Mutating a minibinder against a bacterial M48 family metallopeptidase

The binder covers an arginine-rich surface of a bacterial M48 family metallopeptidase, made up of an exposed strand, the loops at either end of it and a neighboring helix. All structures and outcomes here are computed, with each verdict resting on a predicted interface and none on a measurement.

The target sequence is: MSITVQPSRVRVAVPSAMPLSLGREFALARRDWIRSHLERMGSLHRTWVETMTGLPSLDDPAAARQKIIKRLKELSERYAMPYRRVSVRRQRTRWGSCGMHGSISLNINLARLPSELMDYVILHELLHTRVRGHGREFWQRLDMLVGDARALRKELGRYSIMLE

The 84-residue starting binder is: MKKKKYSKVSIKLKEGGNLSAEANFYTKDGSKGELFFDGFKIDENALEDLEELREEYKEEYKDDPEIIDEIFEELKEKVIKLQQ

Here is the predicted structure of the unmutated complex.
Amino acid sequence: MSITVQPSRVRVAVPSAMPLSLGREFALARRDWIRSHLERMGSLHRTWVETMTGLPSLDDPAAARQKIIKRLKELSERYAMPYRRVSVRRQRTRWGSCGMHGSISLNINLARLPSELMDYVILHELLHTRVRGHGREFWQRLDMLVGDARALRKELGRYSIMLE
Amino acid sequence: MKKKKYSKVSIKLKEGGNLSAEANFYTKDGSKGELFFDGFKIDENALEDLEELREEYKEEYKDDPEIIDEIFEELKEKVIKLQQ
């Protein structure tokens, strides 16, 4: 029987001949040890991401949300692209999304990005309130907003590790 | 697993009748979760928008959808009261 600890989860490996309830009892008996290791591994993961990207971790989630929302409001007003509401979440595979009726979700890690990349994501989602899909019109208008949307999309890809 | 533990759902009514909401909670595995939205409009689409948000958070926290449902039932009750 073994316990594997990773940055975002704990796995319990149980031999096939051993009941799963025993594996659960083992993990529960070690709860304080597991919790301590998850906290330490989370700190190591954040430090590793900072080292790999050169960007700081999020120290103050409320301030990060306020930074993102302030910028969203500024860009929405500047380009006359209103939105219905915004949520700031910790999505594991996306920097942002736009739902029906102009509801926008943004990743809290946007606050850690260089300002050009944060603006790129925000403008990308705001543009979805005006233009459906990712056809020629969408990319032409996004280029008008940010200059070279393709280059920014490629650069943003370098930061995807921050999401997990 | 930890029992149904979350911070009280904080709702602020802002100028113009829009809402912001925040909640902090722990999932079954002890991980910390967060919920936050701003600019939520109380109109004829409010409950549909709230359900869209609920499904987004349930996808993000798919190992513990029950705590998301509990939080969103509280949010739904508050939204319904504000529509009256």
């Amino acid at each position: 029987m073994s316990i594997t600890v990773q940055p975002s989860r704990v796995r319990v490996a149980v031999p096939s001949a051993m009941p799963l309830s025993l594996g659960r009892e083992f993990a529960l008996a070690r709860r304080d040890w597991i919790r301590s290791h998850l906290e330490r591994m989370g700190s190591l993961h954040r430090t590793w991401v900072e080292t790999m990207t050169g960007l700081p971790s999020l120290d103050d989630p409320a301030a990060a949300r306020q930074k993102i929302i302030k910028r969203l409001k500024e860009l929405s007003e500047r380009y006359a692209m209103p939105y219905r509401r915004v949520s700031v979440r910790r999505q594991r595979t996306r920097w942002g999304s736009c739902g029906m009726h102009g509801s926008i979700s943004l990743n809290i890690n946007l606050a850690r990005l260089p300002s050009e990349l944060m603006d790129y994501v925000i403008l990308h989602e705001l543009l979805h309130t005006r233009v459906r899909g990712h056809g020629r019109e969408f990319w032409q208008r996004l280029d008008m907003l940010v200059g070279d949307a393709r280059a920014l999309r490629k650069e943003l890809g370098r930061y995807s590790i921050m999401l997990e | 697993m930890k029992k149904k533990k979350y911070s009280k759902v904080s709702i602020k009514l802002k100028e113009g009748g829009n809402l912001s909401a925040e909640a902090n909670f722990y999932t079954k595995d002890g991980s910390k979760g967060e919920l936050f939205f701003d600019g939520f409009k109380i109109d004829e689409n409010a409950l549909e928008d709230l359900e869209e948000l609920r499904e987004e958070y349930k996808e993000e926290y798919k190992d513990d959808p029950e705590i998301i449902d509990e939080i969103f039932e509280e949010l739904k009750e508050k939204v319904i009261k504000l529509q009256q």

In the starting model, the binder's third strand pairs with the target strand at V86 and V88 and lies beside the target helix carrying R65, I69 and K73. The binder's first helix runs past target R84, R85 and R89. Each mutant is made from the running best and compared with it, and all mutations are in the binder.

What comes of changing E to Y at position 52 and L to N at position 53? In the binder's helix, E52 forms a salt bridge with target R85 and a hydrogen bond to the backbone of M100, while L53 rests against R85. The pair is predicted to be very harmful. No reliable bound arrangement emerges. Losing both a charge partner and a nonpolar neighbor for R85 may be why, but neither mutation can be blamed separately.

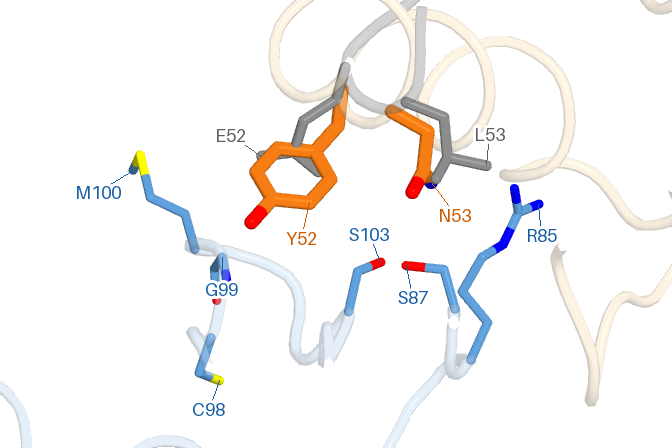
E to Y at position 52 and L to N at position 53 near target R85 and M100, with old side chains gray, new ones orange and target residues blue, as in all the close-ups. In every panel, a dashed line is a polar contact in that particular model; a bond that most other predictions lack is treated as absent in the text.

How does E to D at position 60 fare? E60 forms a salt bridge with target R89 and a hydrogen bond to the backbone of R90. This shortening is predicted to be helpful, and the mutant becomes the running best. D60 keeps the salt bridge, and binder E56 now lies against R89 too. The shorter acid may let the helix fit more closely around that arginine.

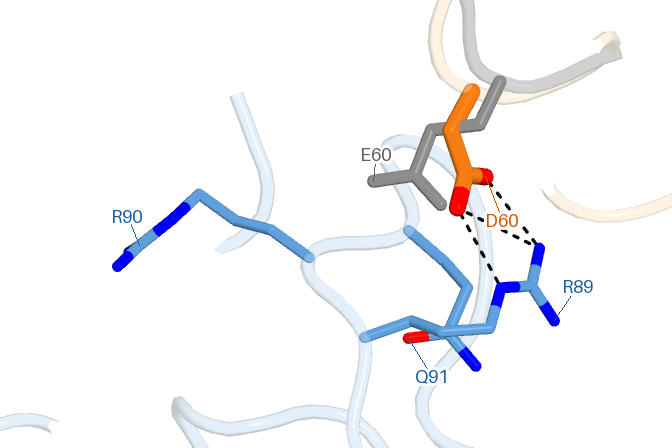
E to D at position 60, with target R89, R90 and Q91.

What about K to D at position 41? K41, on the binder's third strand, leans against target R84. The prediction is that this mutation is very harmful. D41 hardly reaches R84 and forms no salt bridge. The long lysine may offer a surface that aspartate cannot, though so small a contact does not fully explain so large a loss.

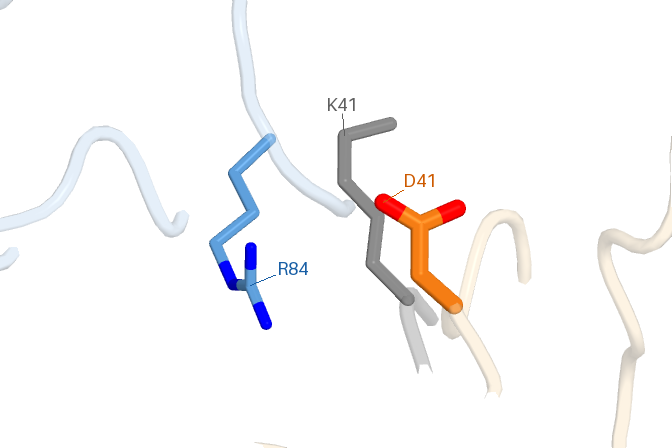
K to D at position 41, with target R84.

What follows from D to Q at position 49? D49 sits against target R84 and R85, forms salt bridges with both and hydrogen-bonds to S103. Glutamine here is predicted to be harmful. Q49 hydrogen-bonds to both arginines, and binder K41 loses its contact with R84. Neutral hydrogen bonds are probably a poor substitute for salt bridges in this arrangement, even though binder E52 picks up one with R85.

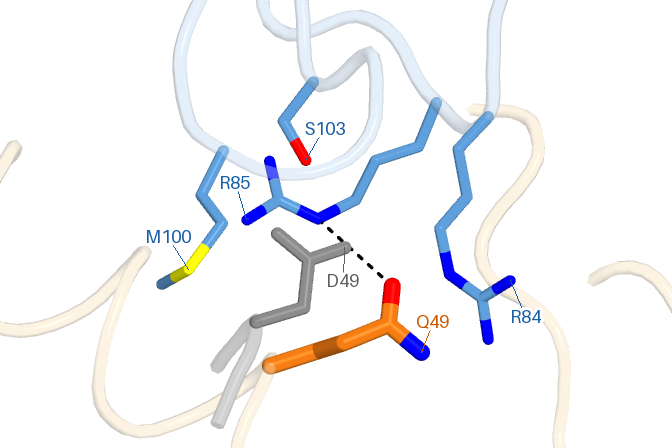
D to Q at position 49, with target R84, R85 and S103.

Suppose D becomes N at position 38 and G becomes Q at position 39: what then? D38 forms a salt bridge with target K73 and a backbone hydrogen bond with V86, while G39 only brushes R84 and R85. Together they are predicted to be strongly harmful. N38 keeps the backbone bond but loses the salt bridge, and Q39 reaches target Y83. The lost charge, the replacement of a flexible glycine, or both could be responsible.

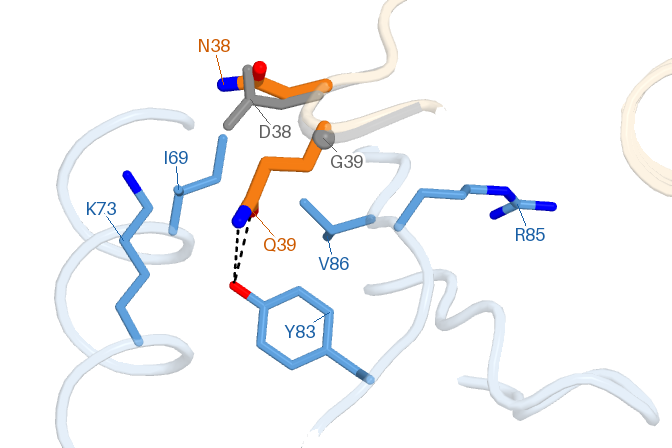
D to N at position 38 and G to Q at position 39, with target K73, Y83 and V86.

What is the effect of E to L at position 34 with E to Q at position 52? In the running best, E34 only grazes target P61, R65, R90 and I108, and E52 is similarly loose near R85 and M100. The combination is predicted to be helpful and becomes the running best, with D60 retained. The binder repositions: L34 nestles among target P61, R65, V88 and I108, while Q52 has no lasting contact. Binder K32 gains contacts with target D59 and P61, and binder D43 and D49 give up their salt bridges to R84. Leucine covering a largely nonpolar patch is an appealing explanation, but the two mutations share the credit.

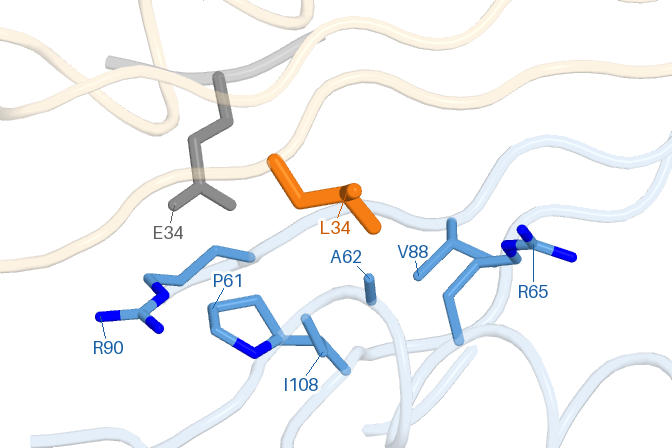
E to L at position 34, with target P61, R65, V88 and I108.

Where does F to N at position 36 lead? F36 lies against target R65, I69 and V88, and its backbone hydrogen-bonds with that of V88. A very harmful effect is predicted. The binder moves, with N36 touching R65 and making a backbone hydrogen bond to target S87, and binder E22 loses its salt bridge to R65. A small polar group probably cannot replace the ring's cover over I69 and V88.

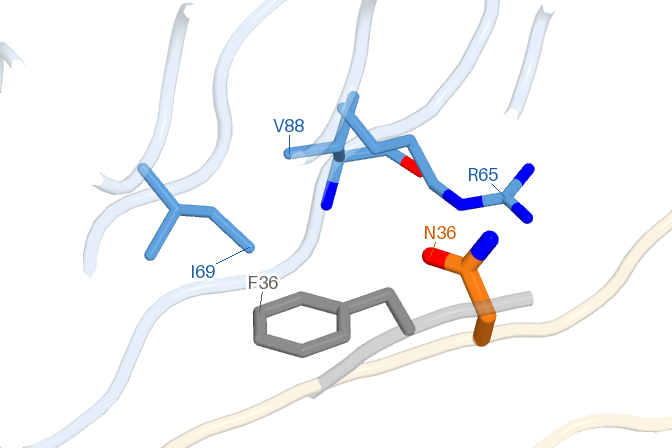
F to N at position 36, with target R65, I69 and V88.

And F to P at position 36? The starting point is again the ring against target R65, I69 and V88, with the backbone paired to V88. Proline is predicted to be very harmful. The modelling finds no convincing complex. Proline lacks both the aromatic ring and a backbone NH, so it likely disrupts strand pairing as well as nonpolar contact.

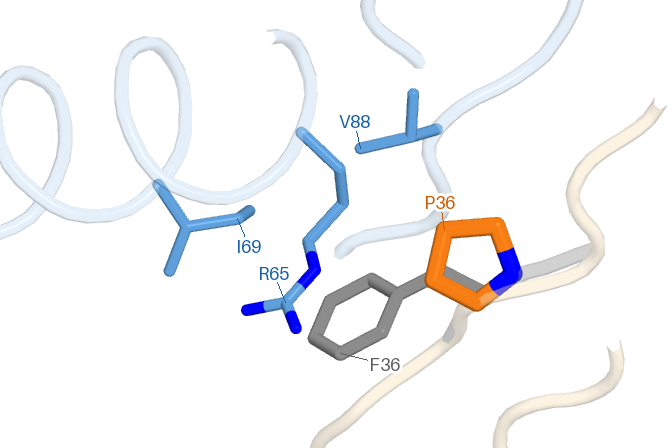
F to P at position 36, with target R65, I69 and V88.

What happens with L to Y at position 34? L34 contacts target P61, R65, V88 and I108. The mutation is predicted to be harmless but brings no clear gain, so leucine stays. Y34 touches P61, A62, R65 and I108 and hydrogen-bonds to R65, while its contact with V88 and that of binder K32 with P61 disappear. The patch seems to accept either hydrophobic shape, with gains and losses roughly cancelling.

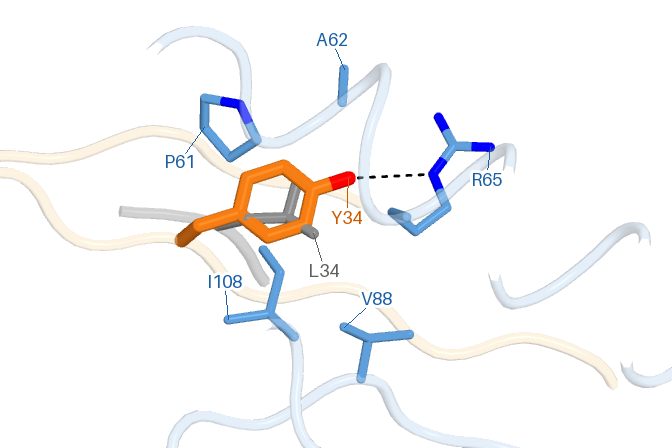
L to Y at position 34, with target P61, A62, R65, V88 and I108.

How do G to A at position 39 and Y to Q at position 57 fare together? G39 skims target R84 and R85, while Y57 lies along R89 and hydrogen-bonds to the backbone of V88. This mutant is predicted to be severely harmful. A39 makes no persistent contact, Q57 hydrogen-bonds to R89, and the binder shifts, taking its K32 away from target D59 and P61. Loss of the ring is a plausible cause, though this pair alone cannot establish it.

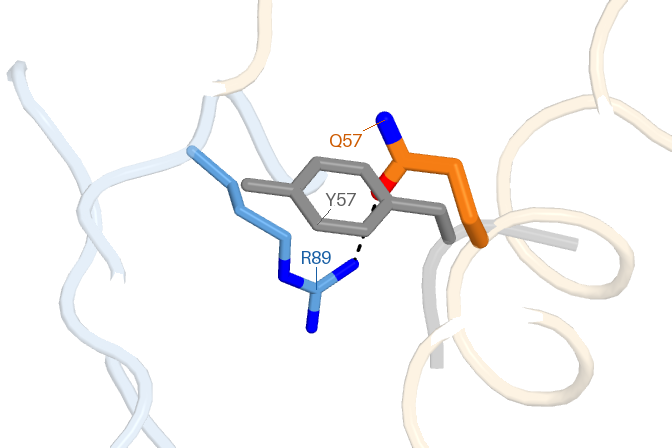
Y to Q at position 57, with target R89.

What of D to T at position 49 with Y to H at position 57? By now D49 has only a faint contact with target R85, while Y57 engages R89 and the backbone of V88. The pair is predicted to be harmless, with no real change, and is not carried forward. T49 remains marginal, and H57 only lightly touches V88 and R89. Position 49 probably matters less now that its salt bridges are gone. Histidine may preserve enough of a flat ring at 57, although its sparse contacts do not explain the tolerance.

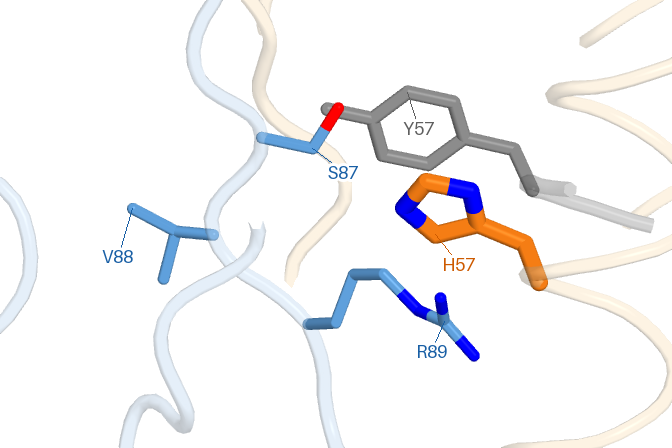
Y to H at position 57, with target S87, V88 and R89.

What does D to E at position 60 do in this background? D60 sits against target R89 and R90, with a salt bridge to R89, a hydrogen bond to the backbone of R90 and a backbone hydrogen bond to R92. The reversal is predicted to be very harmful. E60 keeps the salt bridge and the R90 contacts but loses the R92 bond. The binder is displaced, its E56 no longer lying against R89 and its K32 leaving target D59 and P61. Since the charge is unchanged, length appears to be what counts.

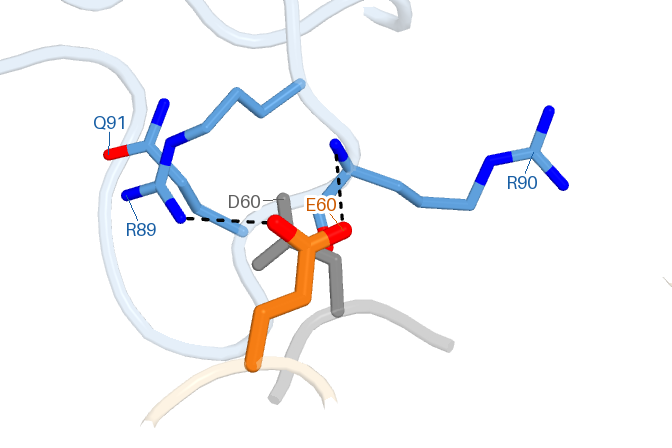
D to E at position 60, with target R89, R90 and Q91.

What about Y to Q at position 57 by itself? Y57 has its ring against target R89 and a hydrogen bond to the backbone of V88. Even alone, the mutation is predicted to be very harmful. Q57 hydrogen-bonds to R89, and the binder slips, with its D29 and S31 meeting target R92 and its K32 leaving D59 and P61. The earlier loss therefore does not require the mutation at 39. Taken with the histidine mutant, this suggests that a ring helps seat the helix.

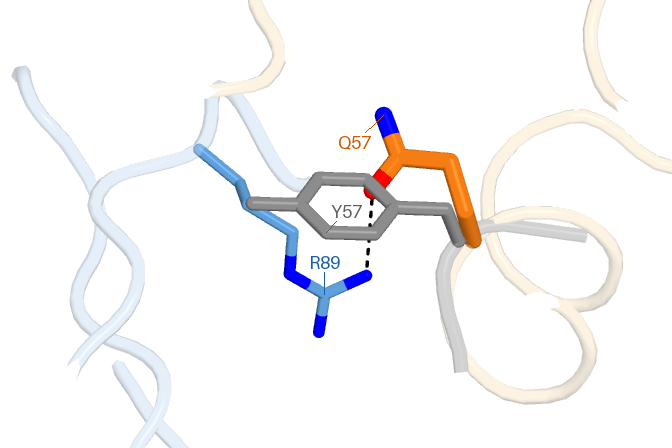
Y to Q at position 57, with target R89.

How does L to R at position 34 turn out? L34 occupies the patch formed by target P61, R65, V88 and I108. Arginine is predicted to be harmful. R34 retains only the P61 contact, and the binder moves, losing the bond from its Y57 to the target V88 backbone. A positive group likely suits neither the nonpolar surface nor the neighboring R65.

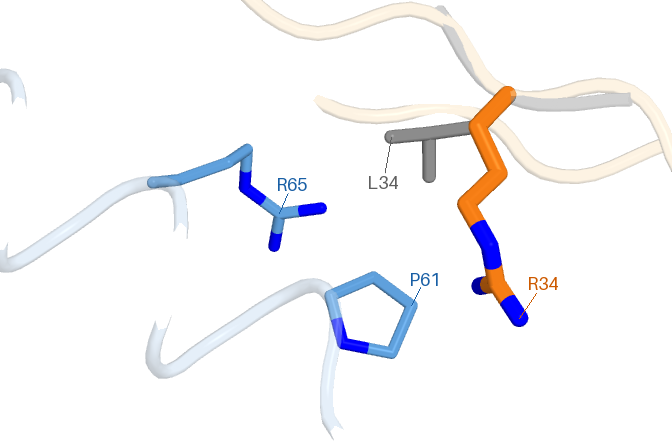
L to R at position 34, with target P61 and R65.

What results from E to K at position 22 and L to Y at position 53? E22, on the binder's second strand, forms a salt bridge with target R65, and L53 just brushes R85 and S87. The two are predicted to be highly harmful. No dependable binding mode is found. Lysine could repel R65 and tyrosine could crowd the target strand, but their effects cannot be separated.

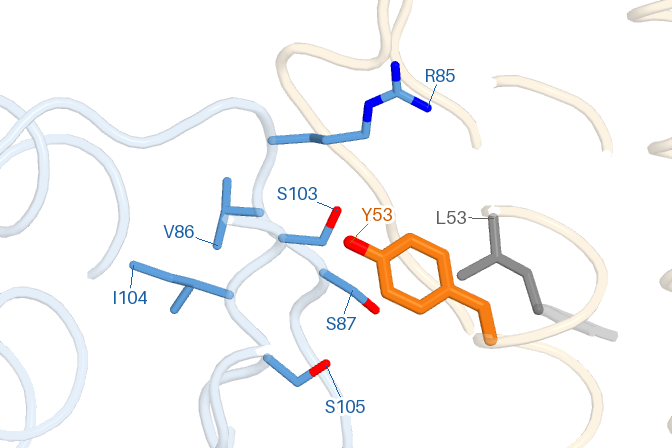
L to Y at position 53, with target R85, V86 and S87.

And if K becomes R at position 32 while Y becomes T at position 61? K32 hydrogen-bonds to the backbone of target D59 and touches target P61, and binder Y61 rests on target R90. A strongly harmful outcome is predicted. The binder's placement becomes uncertain. Threonine removes a ring from beside R90 and arginine adds bulk near P61, so either might contribute.

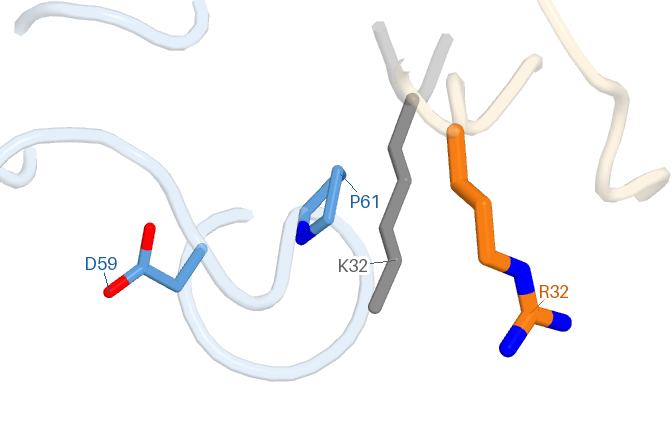
K to R at position 32, with target D59 and P61.

What does D to Y at position 60 bring? D60 pairs its charge with target R89 and hydrogen-bonds with R90 and R92. Tyrosine is predicted to be very harmful. No well-defined complex remains. A bulky neutral ring cannot form the salt bridge and probably fits badly where even glutamate seems too long.

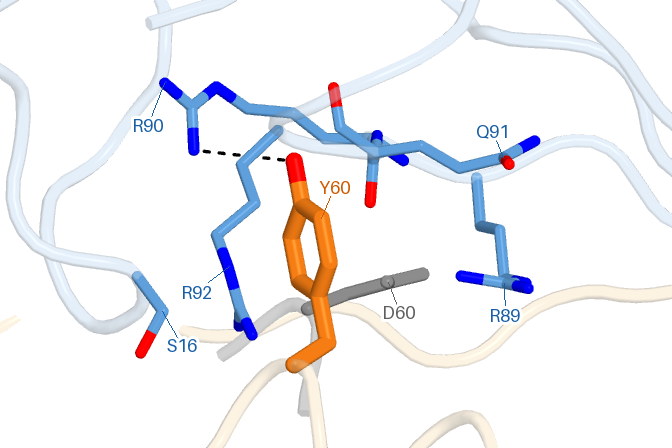
D to Y at position 60, with target R89, R90 and R92.

What is the result of K to N at position 32? K32 meets target P61 and hydrogen-bonds to the backbone of D59. The mutation is predicted to be harmless, leaving things about level, so lysine stays. N32 makes the same contacts, which suggests that they do not depend on a positive charge.

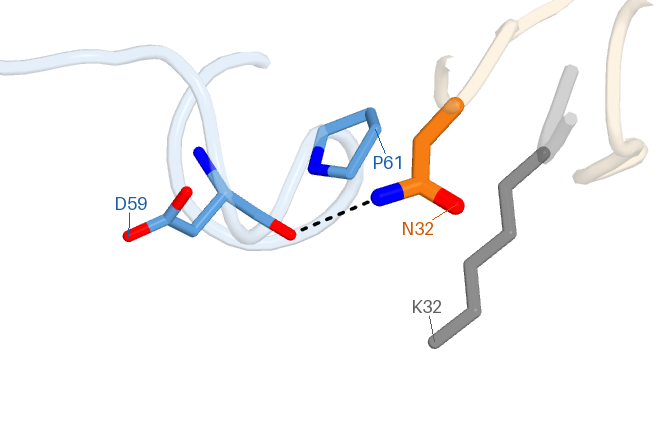
K to N at position 32, with target D59 and P61.

The best design overall carries E to L at position 34, E to Q at position 52 and E to D at position 60. It is predicted to be far better than the start, with a confidently modelled interface.

Its sequence is: MKKKKYSKVSIKLKEGGNLSAEANFYTKDGSKGLLFFDGFKIDENALEDLEQLREEYKEDYKDDPEIIDEIFEELKEKVIKLQQ

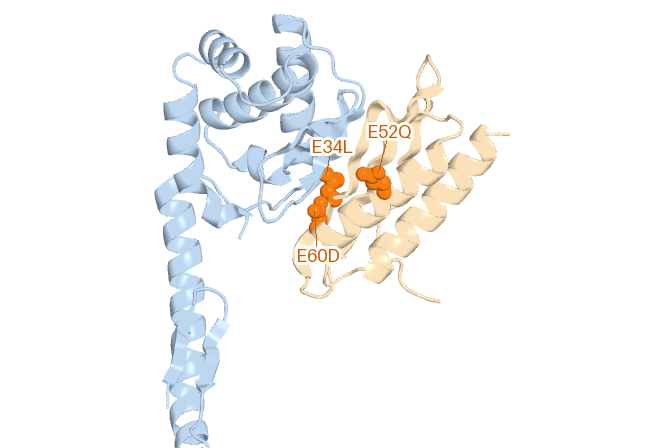
The final complex, with the target pale blue, the binder pale orange and the side chains that differ from the start as orange spheres.

For this target, the predictions favor a binder strand paired to target V86 and V88 through positions 38 and 36, with hydrophobic side chains covering the adjacent patch. That means phenylalanine at 36 against target I69 and V88, and leucine or tyrosine at 34 against P61 and I108. They also favor a close fit around target R89 and R90, with a short acid at binder position 60 and a ring at 57, supported by binder E56 and Y61. Binder E22 supplies a salt bridge to target R65, though it is never changed alone. Position 32 accepts lysine or asparagine, and 49 appears tolerant once its salt bridges are gone.

The predictions argue against asparagine or proline at 36, arginine at 34, aspartate at 41, glutamine at 57 and the larger glutamate or tyrosine at 60. Although this surface is rich in arginine, negative charge alone is not enough: the favored designs put an acid of the proper length beside R89 and keep the nonpolar patch covered.